The target is NADH-quinone oxidoreductase subunit C, from bacteria.

Target sequence: MDPEGLVNKIKKKLPEAVVGTARFRGETTVQIRLEDILPVCRFLRDEPDCAFDYLVDLCGVDHLPREPRFEVVYHLRSMKTKDLLRLKVSVPGSSPRISSVFSVWKAADWMEREVFDLFGITFEDHPDLRRILLTPEWEGYPLRKDYPLRGKEETP

Starting minibinder: QKKKIIQFLNFLIILIILYANRLLLFLFFDNEYYKKRKKKRIKIYKKIFKIQFRKFIKKIKKEKKKRQ

Predicted starting complex, target first:
Amino acid sequence: MDPEGLVNKIKKKLPEAVVGTARFRGETTVQIRLEDILPVCRFLRDEPDCAFDYLVDLCGVDHLPREPRFEVVYHLRSMKTKDLLRLKVSVPGSSPRISSVFSVWKAADWMEREVFDLFGITFEDHPDLRRILLTPEWEGYPLRKDYPLRGKEETP
Amino acid sequence: QKKKIIQFLNFLIILIILYANRLLLFLFFDNEYYKKRKKKRIKIYKKIFKIQFRKFIKKIKKEKKKRQ
Repeated sequence: MDPEGLVNKIKKKLPEAVVGTARFRGETTVQIRLEDILPVCRFLRDEPDCAFDYLVDLCGVDHLPREPRFEVVYHLRSMKTKDLLRLKVSVPGSSPRISSVFSVWKAADWMEREVFDLFGITFEDHPDLRRILLTPEWEGYPLRKDYPLRGKEETP
Repeated sequence: QKKKIIQFLNFLIILIILYANRLLLFLFFDNEYYKKRKKKRIKIYKKIFKIQFRKFIKKIKKEKKKRQ
């Protein structure tokens, strides 16, 4: 599908959801408003001409010192159309929360737990949100830019 | 001893699965942007492994000392 046509379909279905668009070397990125990520993902999966049935990746980014501090990035593929799409959502640094997309793609389960574990971004309505790589007693979030690089035994 | 080993093995299995899923990203997205993100992701997983391995080794050494 034409990238401009894809963005226009999202805008038609969810008029205020698209905050920005970018294209880089044939790849399309769409920035989505925080409150609209779940309905946009449902639309992208269910719309016959989109049919994004495969969540390839879900990751976090810490943009400190920028506010909104955090970003969640989604890489989607349609096995039907062969289309590739990247979604980006800005998340505030204080009490970072975003809707889980587990109800759209079950593959989000462990990926959302990984982002929660390493960045401290909460995924609302995730079926079992808890640490997956670090132990529950672990202090802090290792992928945050303000996390000590050498661990706490190196801190003054 | 048996429970701590099982915990570390479960961590390894989870890490390998997450790493394998990330390799699929590079099958579908092939440009310099993804090459840089791939390197960053691998560096992160290496860091997490080192943290968990050091903790595992410390736990094993601590239990040997208590049994003596």

All structures and outcomes here come from a computational model, so they are plausible predictions that no experiment has checked.

The first trial, N21L/L25V/Y45L, ranked worse than the starting design. In the binder's first helix, N21 had grazed target V56 and L25 had rested against target D57 and H75. In the second helix, Y45 had hydrogen-bonded to target E114. Leucine cannot make that bond, which may have mattered, but the model could not place the variant reliably enough to show a cause.

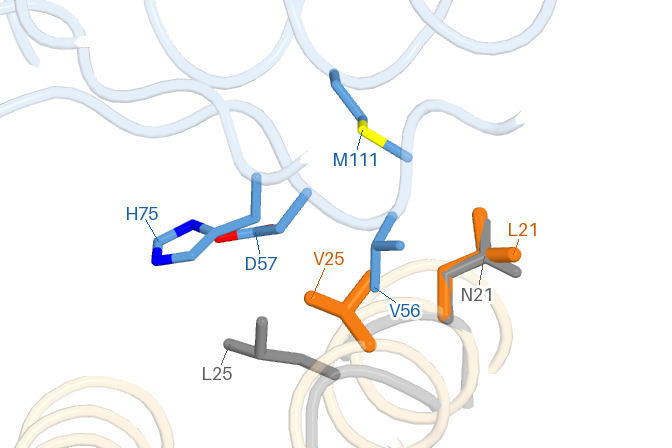
L25V and N21L laid onto the earlier pose near target V56, D57, H75 and M111, with old side chains gray, new ones orange and target residues blue. Throughout, dashed lines are the polar contacts of just the one model drawn; some don't hold up in repeat predictions, and the text doesn't count them.

Trial 2, I51Y, was favored by the calculation and became the running best. Isoleucine at this second-helix position had packed against target W138. Tyrosine kept that contact and also reached target E154, so a longer, aromatic side chain seems to cover this surface better.

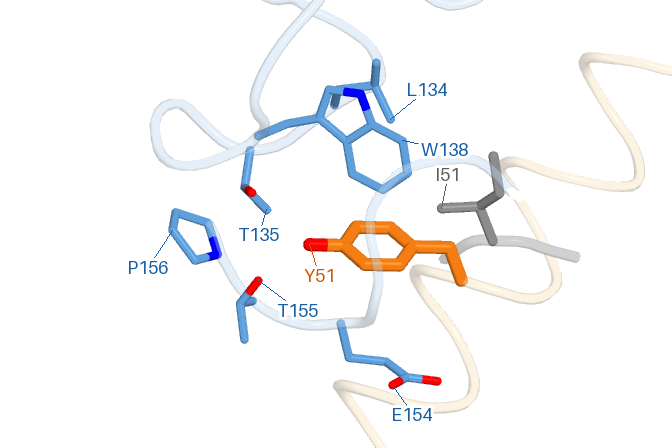
I51Y near target T135, W138 and E154.

L25M/Y33S/Q52E, in trial 3, scored below the running best. Methionine kept the same neighbors as leucine, but serine gave up the contacts Y33 had made with target R86 and K88. Glutamate at 52 lost the hydrogen bond to the backbone of target L133, perhaps because, unlike glutamine, its side chain has no hydrogen to donate.

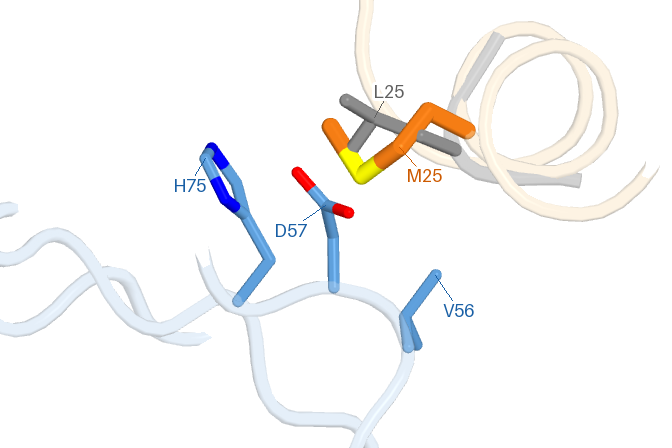
L25M beside target V56, D57 and H75.

Trial 4 introduced R37I/K55R, which was predicted to stabilize the complex, and both substitutions were kept. Binder K55 had no lasting contact, whereas arginine lay against target T135. Isoleucine at 37 only brushed target V61, though it may suit that nonpolar spot better than a charge did.

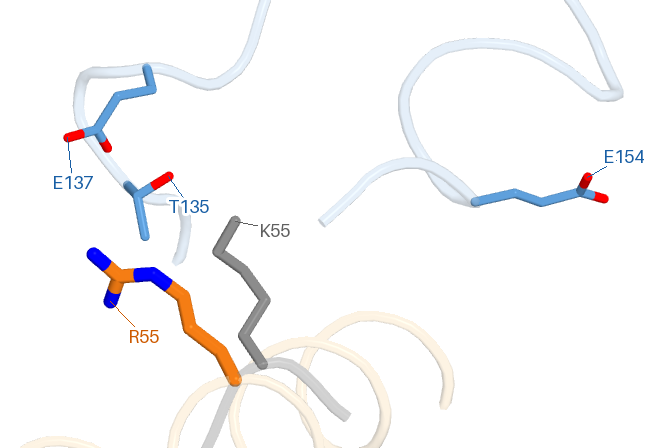
K55R near target T135, E137 and E154.

In trial 5, F28I/F29T/R41Y was disfavored. At the end of the first helix, F28 had covered target Y54, V56, R77 and L84, while F29 in the loop had covered target E27, H75, L84 and L85. Neither replacement held a steady contact. Tyrosine at 41 packed against target C59 and L143 but lacked arginine's hydrogen bond to the backbone of target G60. Stripping away neighboring aromatic rings together may have been the larger cost.

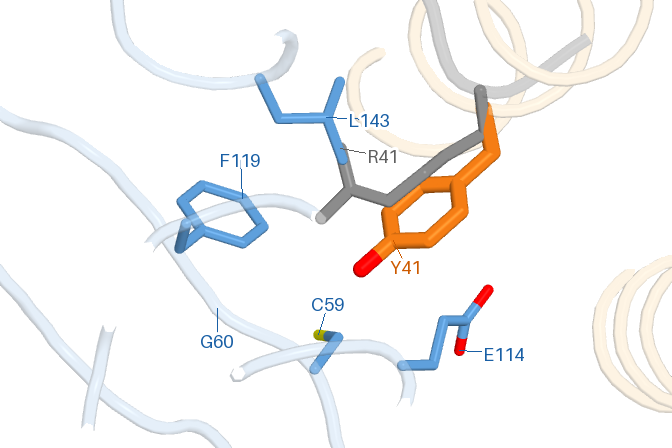
R41Y among target C59, G60, E114, F119 and L143.

R41G/R55Q ranked far worse in trial 6, with no dependable pose. Binder R41 had bonded to target G60 and packed against target F119 and L143, and R55 had touched target T135. Glycine removes the side chain and tends to weaken a helix, making it the likelier, though unproven, culprit.

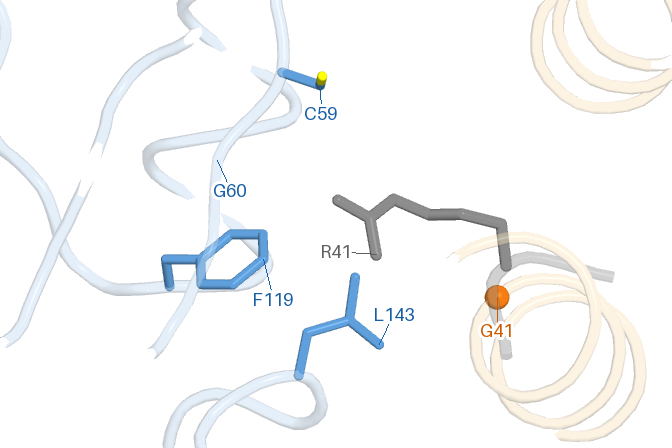
R41G near target C59, G60, F119 and L143.

Trial 7, L24E/I48L, was predicted to be strongly deleterious. Glutamate turned a glancing contact with target Y54 into a hydrogen bond, and leucine at 48 still packed against target L133 and L134. Binder F28 slipped off target Y54 and V56, but the contacts do not readily explain so large a drop.

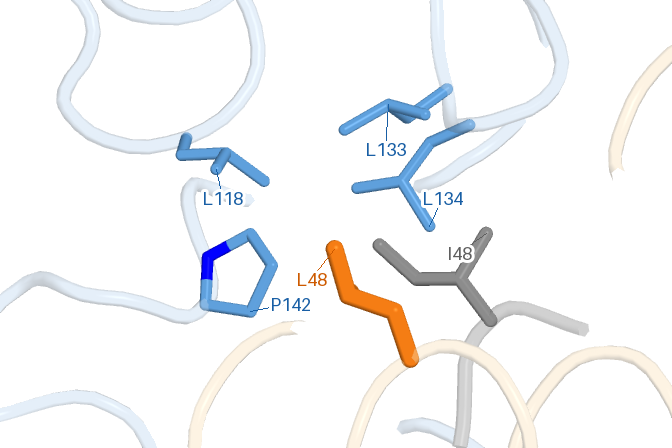
I48L beside target L118, L133, L134 and P142.

I17Y/R22K/L25V, all in the first helix, scored above the running best in trial 8 and replaced it. Tyrosine extended the packing at 17 from target W110 to M111 as well, plausibly thanks to its broad ring. Lysine preserved arginine's salt bridges to target D57 and E114, while valine kept leucine's contacts. L25V had also been part of trial 1, so it evidently does not prevent a good pose by itself.

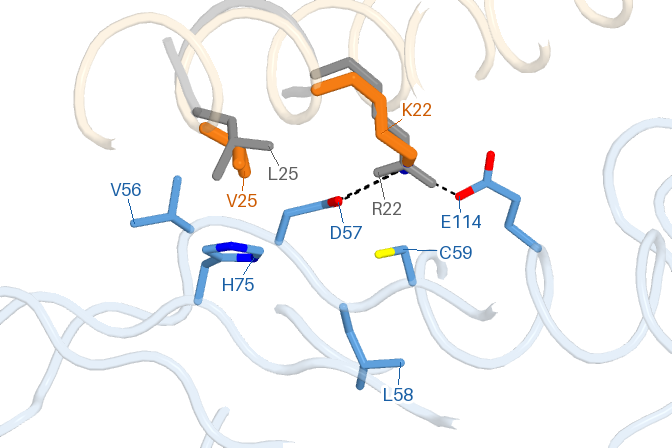
R22K and L25V near target V56, D57, H75 and E114.

The calculation favored trial 9, N31D/K38R/R41Y, and all three were carried forward. In the loop, aspartate converted a faint contact with target R86 into a salt bridge, despite lying near target E27. Position 38 had no steady partner before or after. Y41 now packed against target C59, E114, L118, F119 and L143 while retaining the bond to G60, which suggests a largely nonpolar pocket with a polar anchor. The same tyrosine had fitted less fully in trial 5, so its fit appears to depend on the rest of the binder.

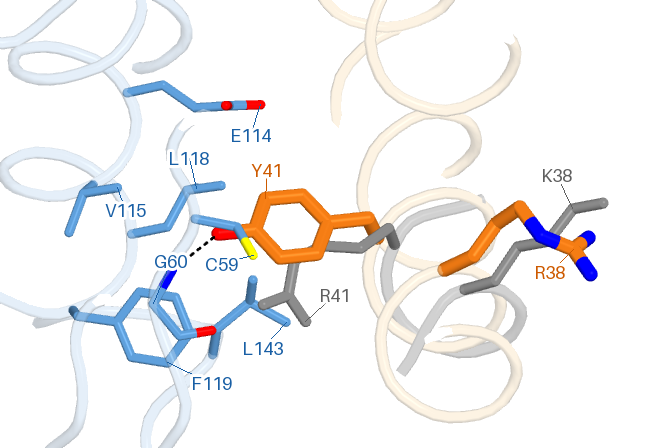
R41Y and K38R, with target C59, G60, E114, L118, F119 and L143.

Trial 10, Y34Q/Q52R, was predicted to be about neutral and was not adopted. Glutamine stayed against target H75 but lost tyrosine's hydrogen bond to target D57. Arginine at 52, a donor like the glutamine it replaced, kept the bond to the backbone of target L133 and added packing on T135. The loss and gain may have canceled.

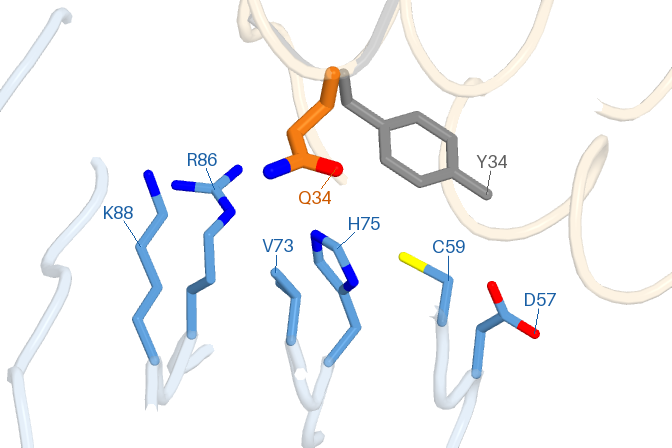
Y34Q near target D57, H75 and R86.

L24E/F29T/E32P/Y33E ranked better in trial 11 and became the running best. Binder E24 hydrogen-bonded to target Y54, and T29 exchanged phenylalanine's packing for hydrogen bonds to target E27 and R86. Proline, often comfortable at the start of a helix, settled against target F24, which E32 had hardly reached. E33 gave up tyrosine's contacts with target E71 and K88. L24E and F29T had each appeared in a poorer variant, so context seems to matter: T29 now had F28 and D31 nearby, and E24 came without I48L.

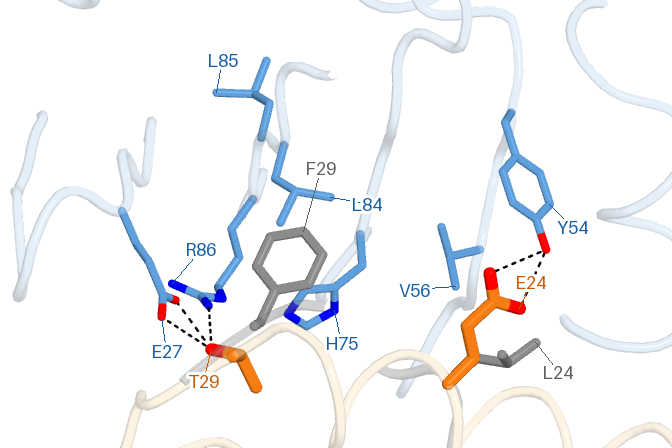
F29T and L24E near target E27, Y54, V56, H75 and R86.

Trial 12, F28I/D31S/Q52R, scored about level with the running best, which stayed in place. Isoleucine kept phenylalanine's contact with target L84 and added V56. Serine lost the salt bridge to target R86, while R52 again held the backbone of target L133 and reached T135. With the reworked loop, position 28 apparently did not need a ring.

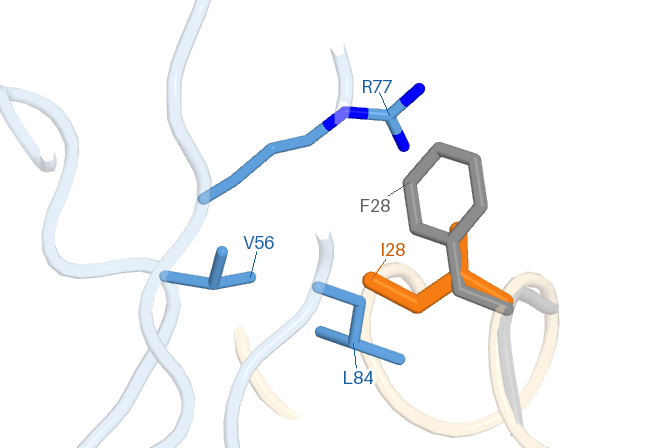
F28I beside target V56, R77 and L84.

In trial 13, L18Y/F28W/I48K was heavily disfavored, and the model found no convincing pose. Binder L18 had nestled among target W110, E114 and L133, F28 against target L84, and I48 against target L133 and L134. Larger rings could crowd the first two sites, and lysine would put a charge against leucines, but these effects cannot be separated.

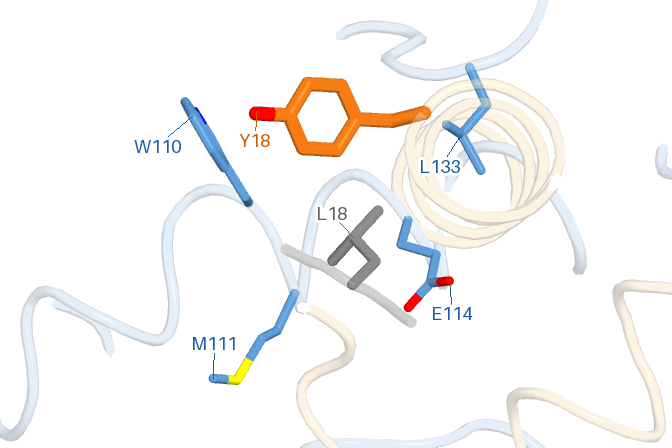
L18Y laid onto the earlier pose, among target W110, M111, E114 and L133.

I14F/Y34T, in trial 14, was predicted to destabilize the complex greatly. Phenylalanine kept isoleucine's contact with target I132 but lost W110. Threonine remained against target H75 and gained a hydrogen bond to R86. Binder Y17 also left target W110, and L18 left target E114 and L133, suggesting that the bulkier residue at 14 may have pried the first helix away.

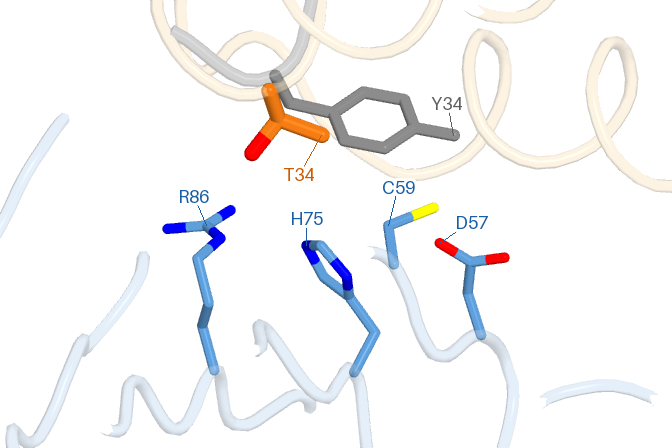
Y34T near target D57, C59, H75 and R86.

Trial 15, F11H/L18I/N21Q/Y45F, scored far below the running best. Histidine traded packing on target L133 for a hydrogen bond to the backbone of I132. Isoleucine at 18 touched target I132 and L133 but lost W110 and E114, and glutamine at 21 left target D57. Phenylalanine at 45 packed as tyrosine had but, lacking the hydroxyl, could not bond to target E114. The combined losses around W110, E114 and L133 probably account for the decline.

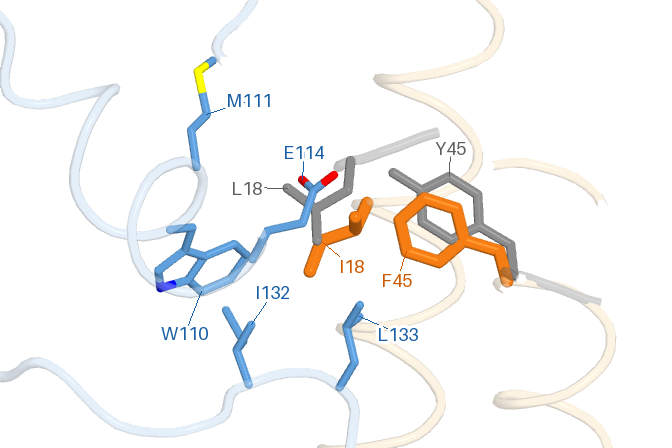
L18I and Y45F among target W110, M111, E114, I132 and L133.

L18A/F28E/D31F/I44F ranked much worse in trial 16 and could not be positioned with confidence. Alanine shrank the side chain that had met target W110 and L133, and glutamate put a charge where F28 had met target L84. Phenylalanines replaced both D31, the partner of target R86, and I44, which had packed on target P142 and L143. Any of these could have contributed.

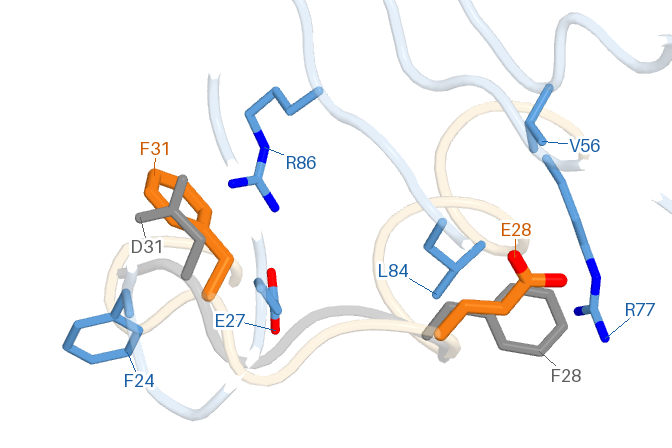
D31F and F28E laid onto the earlier pose, near target E27, V56, L84 and R86.

The overall best was the design from trial 11, which combined the substitutions of trials 2, 4, 8, 9 and 11. It ranked far better than the start and had a confidently predicted interface.

Final sequence: QKKKIIQFLNFLIILIYLYANKLEVFLFTDDPEYKKIRKKYIKIYKKIFKYQFRRFIKKIKKEKKKRQ

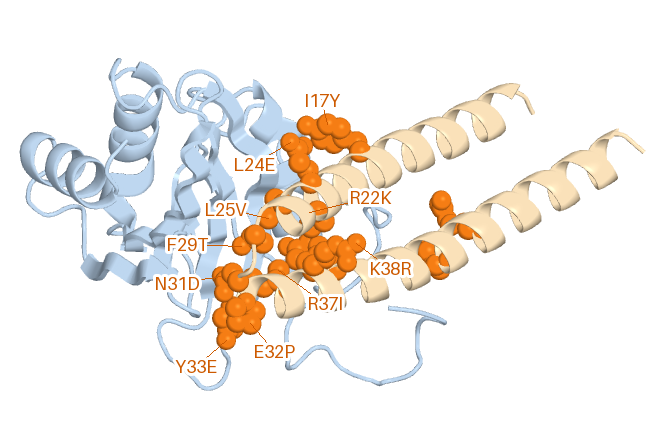
The final complex, with the target pale blue, the binder pale orange and side chains that differ from the start as orange spheres.

For this target, the predictions favor a nonpolar core of binder F11, I14, L15, L18 and I48 against target W110, I132, L133 and L134. Tyrosines fit around it: Y17 on target W110 and M111, Y41 in the pocket by target F119 and L143, Y45 bonded to target E114, and Y51 on target W138. Only the change at 51 was tested alone.

The favored polar groups are a positive charge at binder 22 for target D57 and E114, and a hydrogen-bond donor at 52 for the backbone of target L133. In the final setting, binder E24 pairs with target Y54, and T29 and D31 with target R86, while a nonpolar residue at 28 covers target L84.

The calculations argue against added bulk at 14, glycine at 41, replacing L18 or I48, and removing the hydroxyl at 45. Each of these came with other substitutions, so they are cautions rather than isolated effects.